# Redesigning a minibinder against a bacterial molybdenum cofactor carrier

The target, a bacterial molybdenum cofactor carrier: MPRSAPRHHTVEKIISGGQTGVDRAALDIALELGIPCGGWCPKGRRAEDGVLPPRYPLAETEIGDYRQRTRRNVQAADGTLILTRGALGGGSALTRSLAGKLGKPCLVVNLAQDRNLRPVRTWIKTNGIGVLNVAGPRESGQSGIYDEARRFLTRMLGARKSGAQSPARRKKASTPST

The starting design, a 77-residue minibinder: GETEAERALRHFREQRESLLRSYRESIAEAQAKGEPTAKLSRAYVRELRLLGEDFPQYRRITERDAAAIERAERRRQ

Modelled complex:
């Protein structure tokens, strides 16, 4: 690796599976902040609250089961951030297992206990994460998780932008965003 | 608490049940619409085989599931 090559120091793209809860919060925050987003969703654009609206730029997998799209999102990202309250279960446990098997960086944040941004910021920098897969429980599995994930992601992505750039130099076109 | 073996079995069962439910729903939908089922069946067989790779101790179960899907598809043809 040439020493002069640029490295990723900030998240450049957010991907998720589009499910309610953490997945949806990630997409909504990315859209609100103008951060590129994408990812894979199940065939039929399925989520527990119905068909995903067209505004979410997600690609469909071949089948309607969530395993295939979860695997593809882990594969497509530089690393996976899992936001949860307490222990991992269901789809979040699957996501962590697949990240481990695929040799992909994975960080779990327990929103009930640790809201400090330093561990996430260090993890992103250390692992060179430009494309971030965001995962966690669906809203029916942990009521209120969508709002908690939105608050955390707003701080993580918005505060970074505010602290990293001069106010007089905030031209979106000149920022290395994709 | 729950041992590693018990946790692996619980996760395997949950993922297998979800996948098989998704298969049954997808086939029923395709049949109701008069659409071909062969590509769907092949995709679910592939996913069951991947599940068996994730849980090698239960590979015989996923192989049995895959064979059943293949037999059902042959009957529809």
């Amino acid at each position: 690796m040439p020493r002069s090559a640029p490295r990723h120091h900030t998240v450049e793209k957010i991907i998720s599976g589009g499910q309610t809860g953490v997945d949806r919060a990630a997409l909504d925050i990315a859209l609100e902040l103008g951060i590129p987003c994408g990812g894979w969703c199940p065939k039929g654009r399925r989520a527990e609250d119905g068909v995903l609206p067209p505004r979410y730029p997600l690609a469909e997998t071949e089948i309607g089961d969530y395993r295939q799209r979860t695997r593809r999102n882990v594969q497509a990202a530089d690393g996976t951030l899992i936001l949860t309250r307490g222990a991992l279960g269901g789809g979040s446990a699957l996501t962590r297992s697949l990240a481990g098997k695929l040799g992909k960086p994975c960080l779990v944040v327990n929103l009930a206990q640790d809201r400090n941004l330093r561990p996430v910021r260090t993890w992103i920098k250390t692992n060179g994460i430009g494309v971030l897969n965001v995962a966690g429980p669906r809203e029916s599995g942990q009521s209120g998780i969508y709002d908690e994930a939105r608050r955390f992601l707003t701080r993580m992505l918005g505060a970074r932008k505010s602290g990293a750039q001069s106010p007089a130099r905030r031209k979106k076109a000149s920022t290395p965003s994709t | 608490g729950e041992t590693e073996a018990e946790r692996a079995l619980r996760h395997f069962r949950e993922q297998r049940e979800s996948l098989l439910r998704s298969y049954r729903e997808s086939i029923a939908e395709a049949q109701a619409k008069g659409e071909p089922t062969a590509k769907l069946s092949r995709a679910y067989v592939r996913e069951l085989r991947l599940l068996g790779e994730d849980f090698p101790q239960y590979r015989r179960i996923t192989e049995r599931d895959a064979a059943a899907i293949e037999r059902a598809e042959r009957r529809r043809q």

The site combines target loop residues (Lys43, Arg46 and Glu62 through Asp65) with a helical surface (Arg67, Gln68, Arg71, Leu94, Ser97, Leu98 and Lys101), so it is rich in positive charge. The binder's first helix meets target Asp65 and Arg67, while its second lies against target Ile63, Arg67, Gln68, Arg71 and Lys101.

All structures and outcomes here are computed predictions, and no affinity has been measured. Each candidate is built from and compared with the working design, meaning the best so far.

## 1. E25R + Q31F + L51V

With E25R + Q31F + L51V, the candidate scores below the starting design and is dropped. Binder Arg25, in the first helix, puts a positive charge near target Arg46, which the glutamate only grazed. The shorter Val51 still rests on target Arg67, and binder position 31 has no lasting contact either way. Repulsion is conceivable, but no substitution can be singled out.

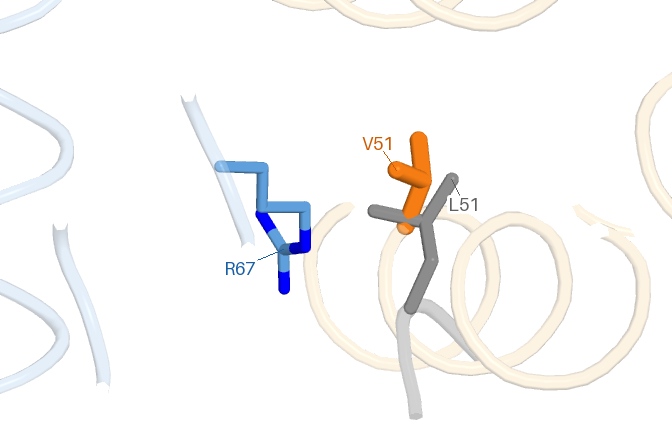
L51V beside target Arg67, with the old side chain gray, the new one orange and the target blue. Here and below, any dashes link polar atoms that lie close in one sampled model; a bond that most other predictions lack is treated as absent in the text.

## 2. S22H + L50W

The modelled interface deteriorates sharply with S22H + L50W. Binder Ser22 hydrogen-bonds to the backbone of target Asp65; histidine still bonds to that residue and also presses against target Gly64. Binder Trp50 lies on target Arg71, as the leucine did. The contacts largely survive, so the trouble may be fitting larger rings into them.

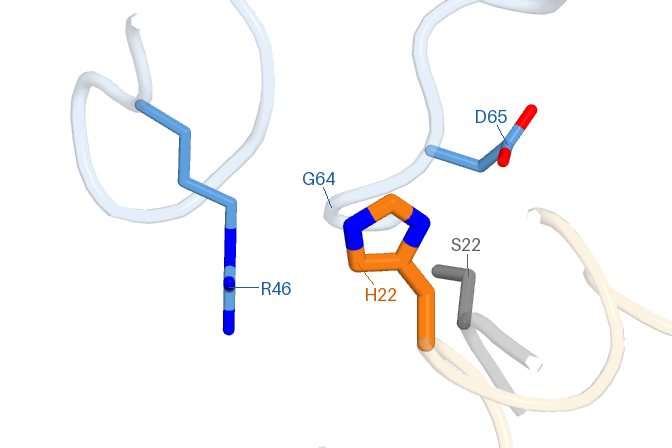
S22H with target Arg46, Gly64 and Asp65.

## 3. Y23L + E25R

Y23L + E25R scores about level with the starting design, which stays in place. Binder position 23 has no stable contact as tyrosine or leucine. Binder Arg25 again approaches target Arg46, suggesting that this pairing of like charges costs little.

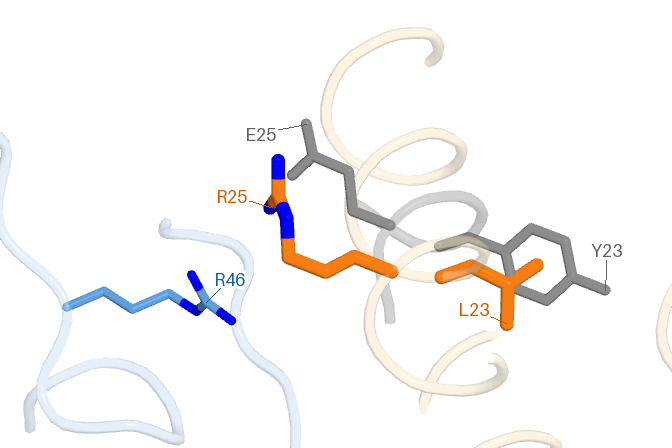
E25R and Y23L, shown with target Arg46.

## 4. H11R + S18R + E47K + L50F

The H11R + S18R + E47K + L50F candidate is far less likely to bind, by the model, and cannot be placed reliably on the target. In the working design, binder Ser18 hydrogen-bonds to target Asp65 and binder Glu47 forms a salt bridge with target Arg71. Reversing that charge is a plausible cause, though the other substitutions may contribute.

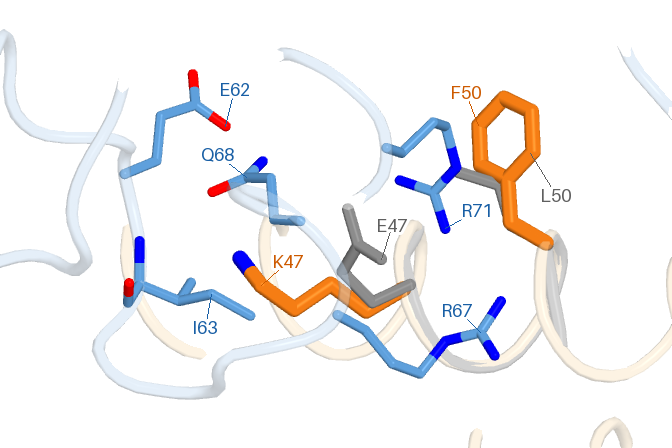
L50F and E47K laid onto the earlier design's pose, near target Ile63, Arg67, Gln68 and Arg71.

## 5. F55Y + T62V

F55Y + T62V leaves the modelled interface essentially unchanged and is not kept. Binder position 55 is in a loop and position 62 in the third helix. Neither engages the target consistently before or after, which fits the result.

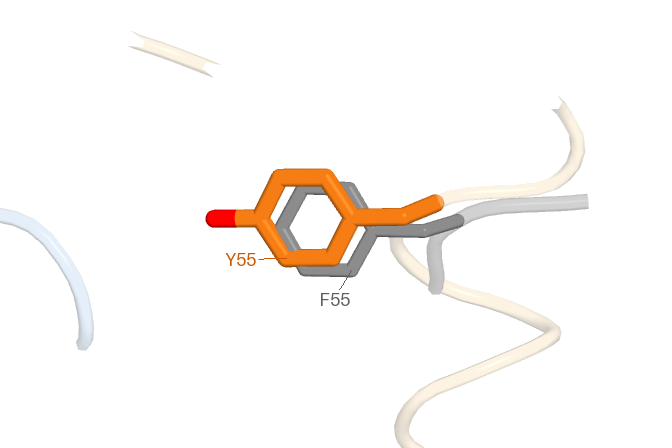
F55Y, with no target residue near enough to draw.

## 6. H11E + E25R + S26D

H11E + E25R + S26D scores above the starting design and becomes the working design. Binder Ser26 had no regular partner, whereas Asp26 forms a salt bridge with target Arg46 and a hydrogen bond to the backbone of target Gly64. Binder Arg25 now lies against that same arginine, while position 11 still only brushes target Ala93.

A carboxylate suits a loop offering both a positive side chain and an exposed backbone. S26D is therefore the likeliest contributor, although it is not tested alone.

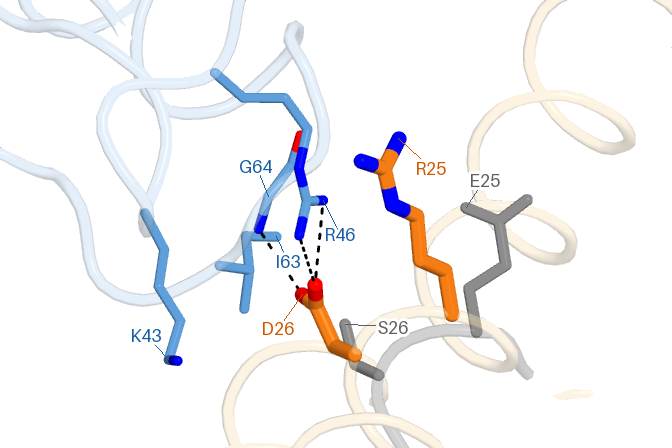
S26D and E25R with target Lys43, Arg46, Ile63 and Gly64.

## 7. Q15M + E29R + L50T

Q15M + E29R + L50T scores far below the new working design. Binder Met15 touches target Gly90 but lacks the glutamine's hydrogen bond to target Arg67. Reversing the charge of binder Glu29 removes its salt bridge with target Arg46. Binder position 50 is marginal with either side chain here, so the two lost polar links seem the better explanation.

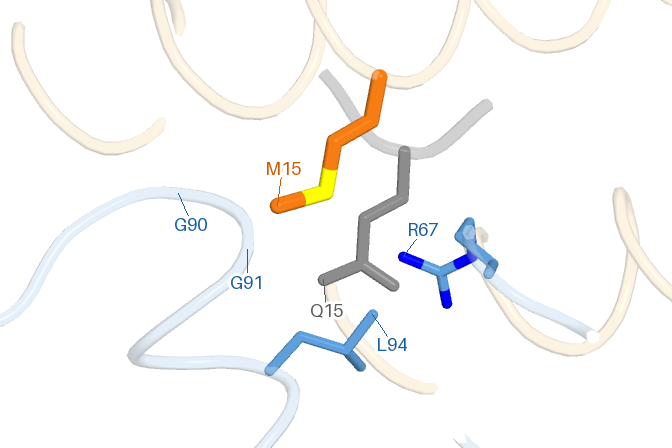
Q15M among target Arg67, Gly90, Gly91 and Leu94.

## 8. L19I + L40M + D54F

By the model, L19I + L40M + D54F makes binding less likely. Binder Asp54 forms salt bridges with target Arg67 and Lys101; phenylalanine trades them for packing against target Ser97, Leu98 and Lys101. Binder Met40 loosens the contact with target Lys43, while binder Ile19 and Ala43 pick up target Arg67 and Ile63, respectively. The added packing apparently does not repay these losses.

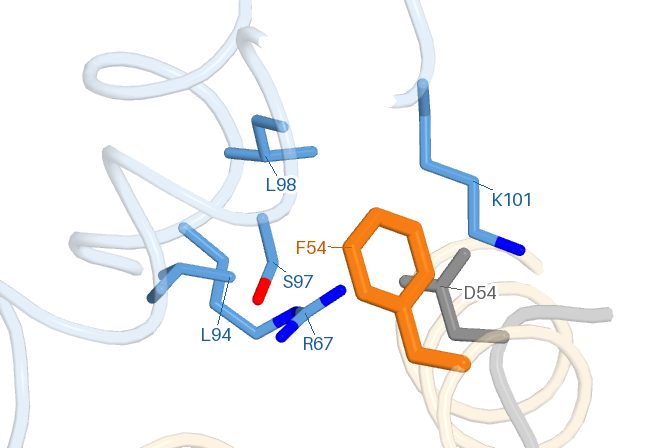
D54F with target Arg67, Ser97, Leu98 and Lys101.

## 9. E11M + L40V + R46W + L50F

The modelled interface deteriorates with E11M + L40V + R46W + L50F. Binder Val40 hardly reaches target Lys43, on which the leucine rested. Binder Phe50 gains contact with target Arg71 and binder Leu19 with target Arg67, while binder positions 11 and 46 contribute little either way. Weaker packing at position 40 may matter, but the contacts do not settle it.

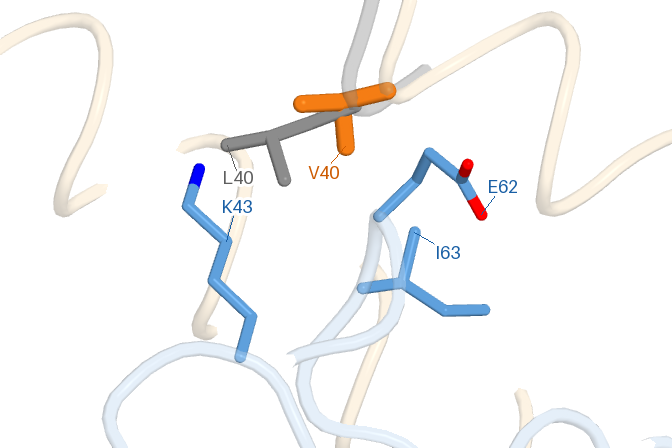
L40V near target Lys43, Glu62 and Ile63.

## 10. E11R + E47V + L50M

The candidate carrying E11R + E47V + L50M scores far below the working design. Binder Val47 touches target Ile63 and Arg67 but gives up the glutamate's contact with target Gln68 and its salt bridge to target Arg71. Binder Met50 leans on that arginine without balancing its charge, and binder Arg11 finds no steady partner. Losing the acid is the most likely cause.

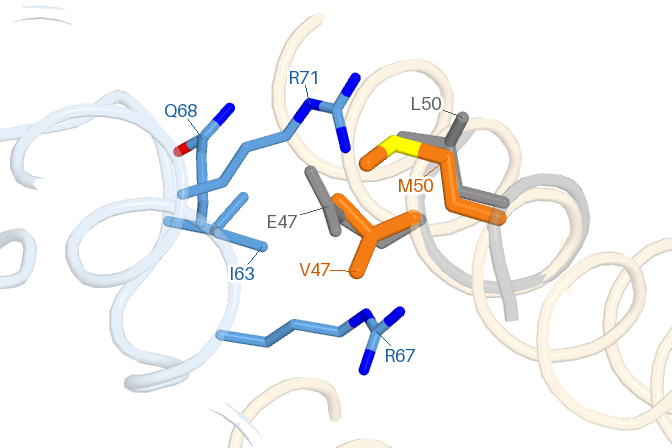
E47V and L50M with target Ile63, Arg67, Gln68 and Arg71.

## 11. R25L + D26E + D54S

With R25L + D26E + D54S, the design is less likely to bind, by the model. The longer binder Glu26 keeps the bond to target Gly64 but shifts its salt bridge from target Arg46 to Lys43, and binder Leu25 loses touch with the target. Binder Ser54 offers a hydrogen bond to target Arg67 in place of the aspartate's salt bridges. These losses seem to outweigh new contacts from binder Glu47 to target Gln68 and binder Leu50 to target Arg71.

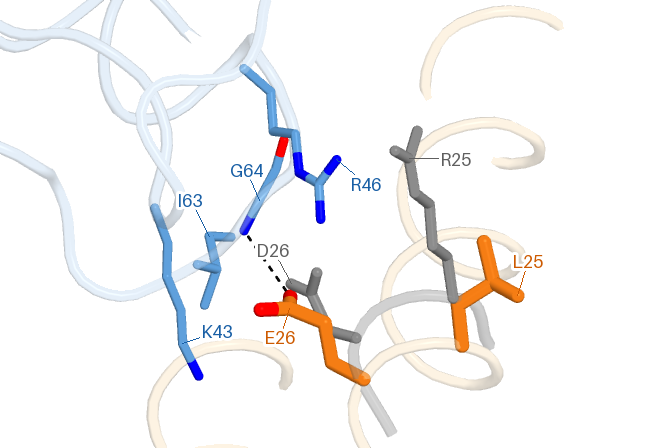
D26E and R25L beside target Lys43, Arg46, Ile63 and Gly64.

## 12. Q15N + R25E + Y44H

Q15N + R25E + Y44H scores below the working design. Binder Glu25 gains a salt bridge to target Arg46, but the shorter Asn15 scarcely reaches target Arg67. Binder His44 stays on target Ile63 while losing the tyrosine's hydrogen bond to the target Gly64 backbone. Side-chain reach at positions 15 and 44 may count for more than the new charge pair.

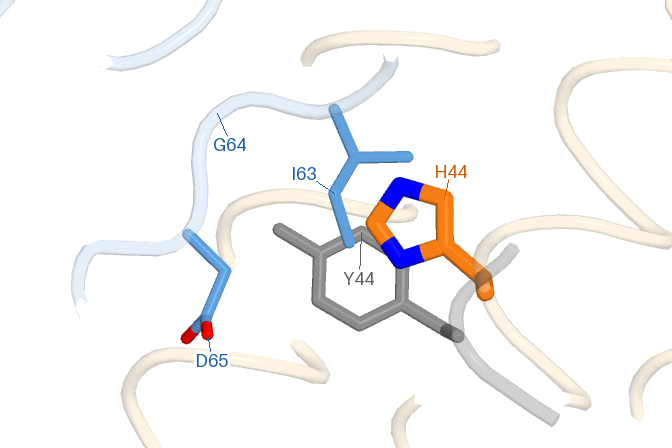
Y44H with target Ile63, Gly64 and Asp65.

## 13. L19Y + S22Y + E29R + E47S

L19Y + S22Y + E29R + E47S makes the modelled interface deteriorate severely, leaving no trustworthy bound arrangement. Bulky tyrosines replace two binder residues that sit against target Asp65, and the binder acids paired with target Arg46 and Arg71 at positions 29 and 47 disappear. Crowding, lost charge pairing or both could be responsible.

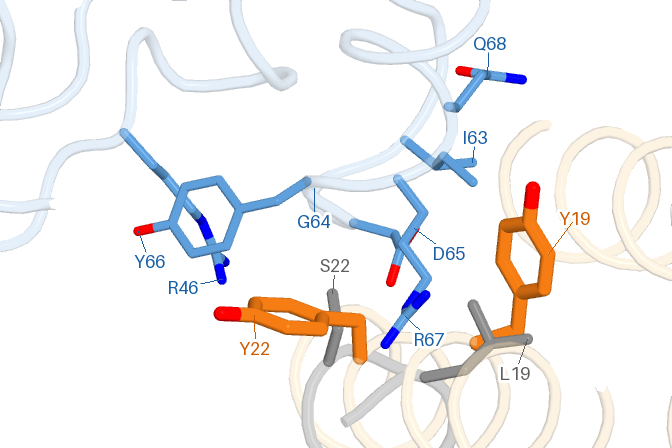
S22Y and L19Y near target Arg46 and the stretch from Ile63 to Gln68.

## 14. R13Q + Y23L + L51V + F55Y

The modelled interface improves with R13Q + Y23L + L51V + F55Y, and all four are carried forward. Binder Tyr55 hydrogen-bonds to target Ser97 and lies against target Lys101, where phenylalanine had no lasting contact. Binder Val51 stays on target Arg67, and positions 13 and 23 remain outside the interface. Elsewhere, binder Gln15 gains packing on target Leu94, Ser22 a hydrogen bond to target Asp65, and Glu47 a salt bridge to target Arg67.

Tyrosine's hydroxyl is an appealing explanation, but F55Y makes no such contact in candidate 5, so any benefit seems to depend on the accompanying substitutions.

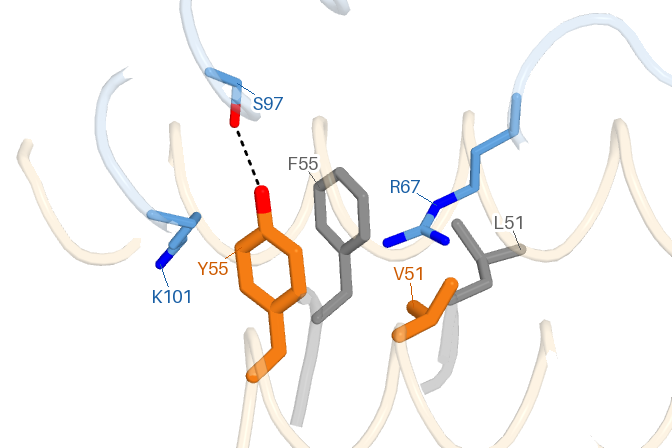
L51V and F55Y with target Arg67, Ser97 and Lys101.

## 15. S18Y + R25W + E47W

By the model, S18Y + R25W + E47W is far less likely to bind, and its position on the target is uncertain. Large aromatics replace binder residues that engage target Asp65, Arg46 and the Arg67–Arg71 pair. Tryptophan cannot reproduce the salt bridges of binder Glu47, though added bulk could also be at fault.

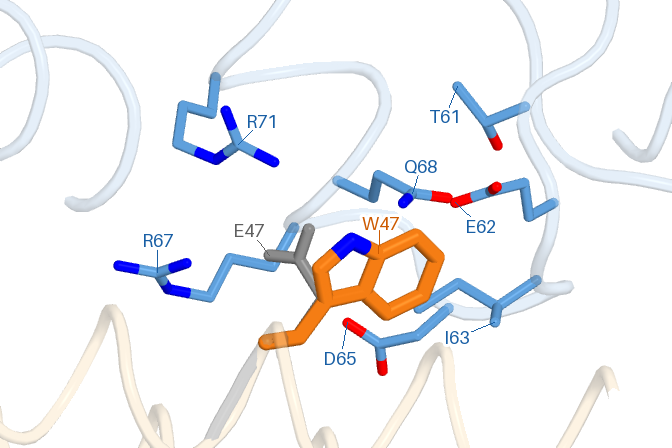
E47W laid onto the earlier design's pose, near target Ile63, Arg67, Gln68 and Arg71.

## 16. Y44V + E47Q + L50E + V51W

Y44V + E47Q + L50E + V51W scores far below the working design and yields no dependable complex. It remodels the binder's second helix, removing the ring that covers target Ile63 and Asp65, neutralizing position 47 and adding bulk beside target Arg67. A new acid at binder position 50, next to target Arg71 in the working design, does not rescue the combination.

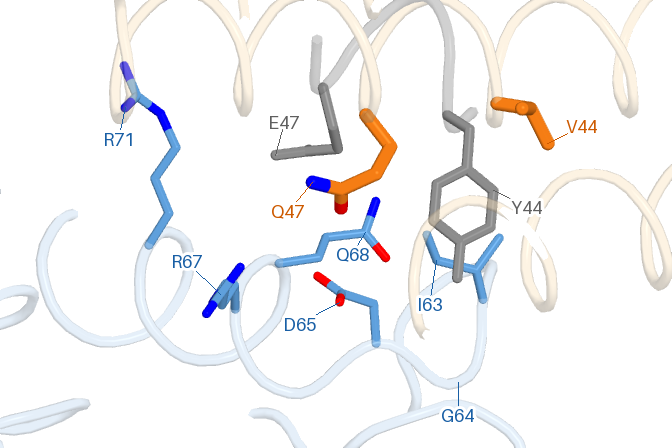
E47Q and Y44V with target Ile63, Asp65, Arg67, Gln68 and Arg71.

## 17. S22G + R42E

S22G + R42E scores above the working design and replaces it. Binder Gly22 gives up the serine's hydrogen bond and only skims target Asp65, while binder Tyr44 gains a hydrogen bond to that residue's backbone. Binder position 42 has no persistent contact either way. Glycine may let the target loop settle differently, or Glu42 may help at a distance against a positive site; the two effects are not separated.

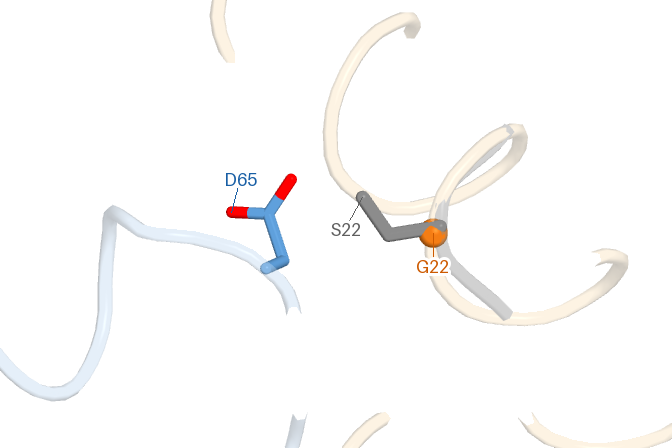
S22G beside target Asp65.

## The final design and what the target favors

Candidate 17 is the best overall, scoring far above the start with a confidently predicted interface. It carries H11E + R13Q + S22G + Y23L + E25R + S26D + R42E + L51V + F55Y.

Its sequence: GETEAERALREFQEQRESLLRGLRRDIAEAQAKGEPTAKLSEAYVRELRLVGEDYPQYRRITERDAAAIERAERRRQ

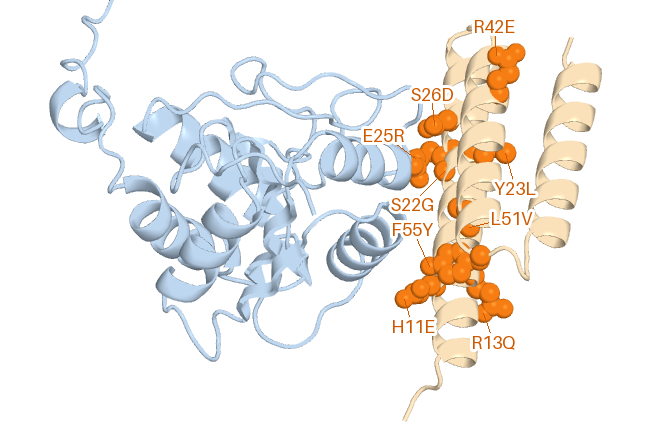
The final complex, with the target pale blue, the binder pale orange and side chains that differ from the start as orange spheres.

The predictions favor acids facing the target's basic helical surface: binder Glu47 paired with target Arg67 and Arg71, and binder Asp54 against target Arg67 and Lys101. Every candidate replacing Glu47 scores far lower, and both replacing Asp54 score lower, although all carry other substitutions. Nearby, the model favors polar groups with enough reach, namely binder Gln15 for target Arg67 and, in the final context, binder Tyr55 for target Ser97. Binder Leu50 and Val51 supply modest aliphatic packing against the two arginines.

Along the target loops, the favored binder has Ser18 and Leu19 on target Asp65, Tyr44 across target Ile63 and Asp65, and Leu40 on target Lys43. Binder Arg46 pairs with target Glu62. Binder Asp26 holds the backbone of target Gly64, although its earlier salt bridge is absent from the final model.

The predictions argue against large side chains at binder positions 18 and 22, positive charge at 29 or 47, and exchanging salt bridges for hydrophobic contact. Like charges can be tolerated, as with binder Arg25 beside target Arg46, so keeping the central acids appears to matter more than removing every apparent mismatch.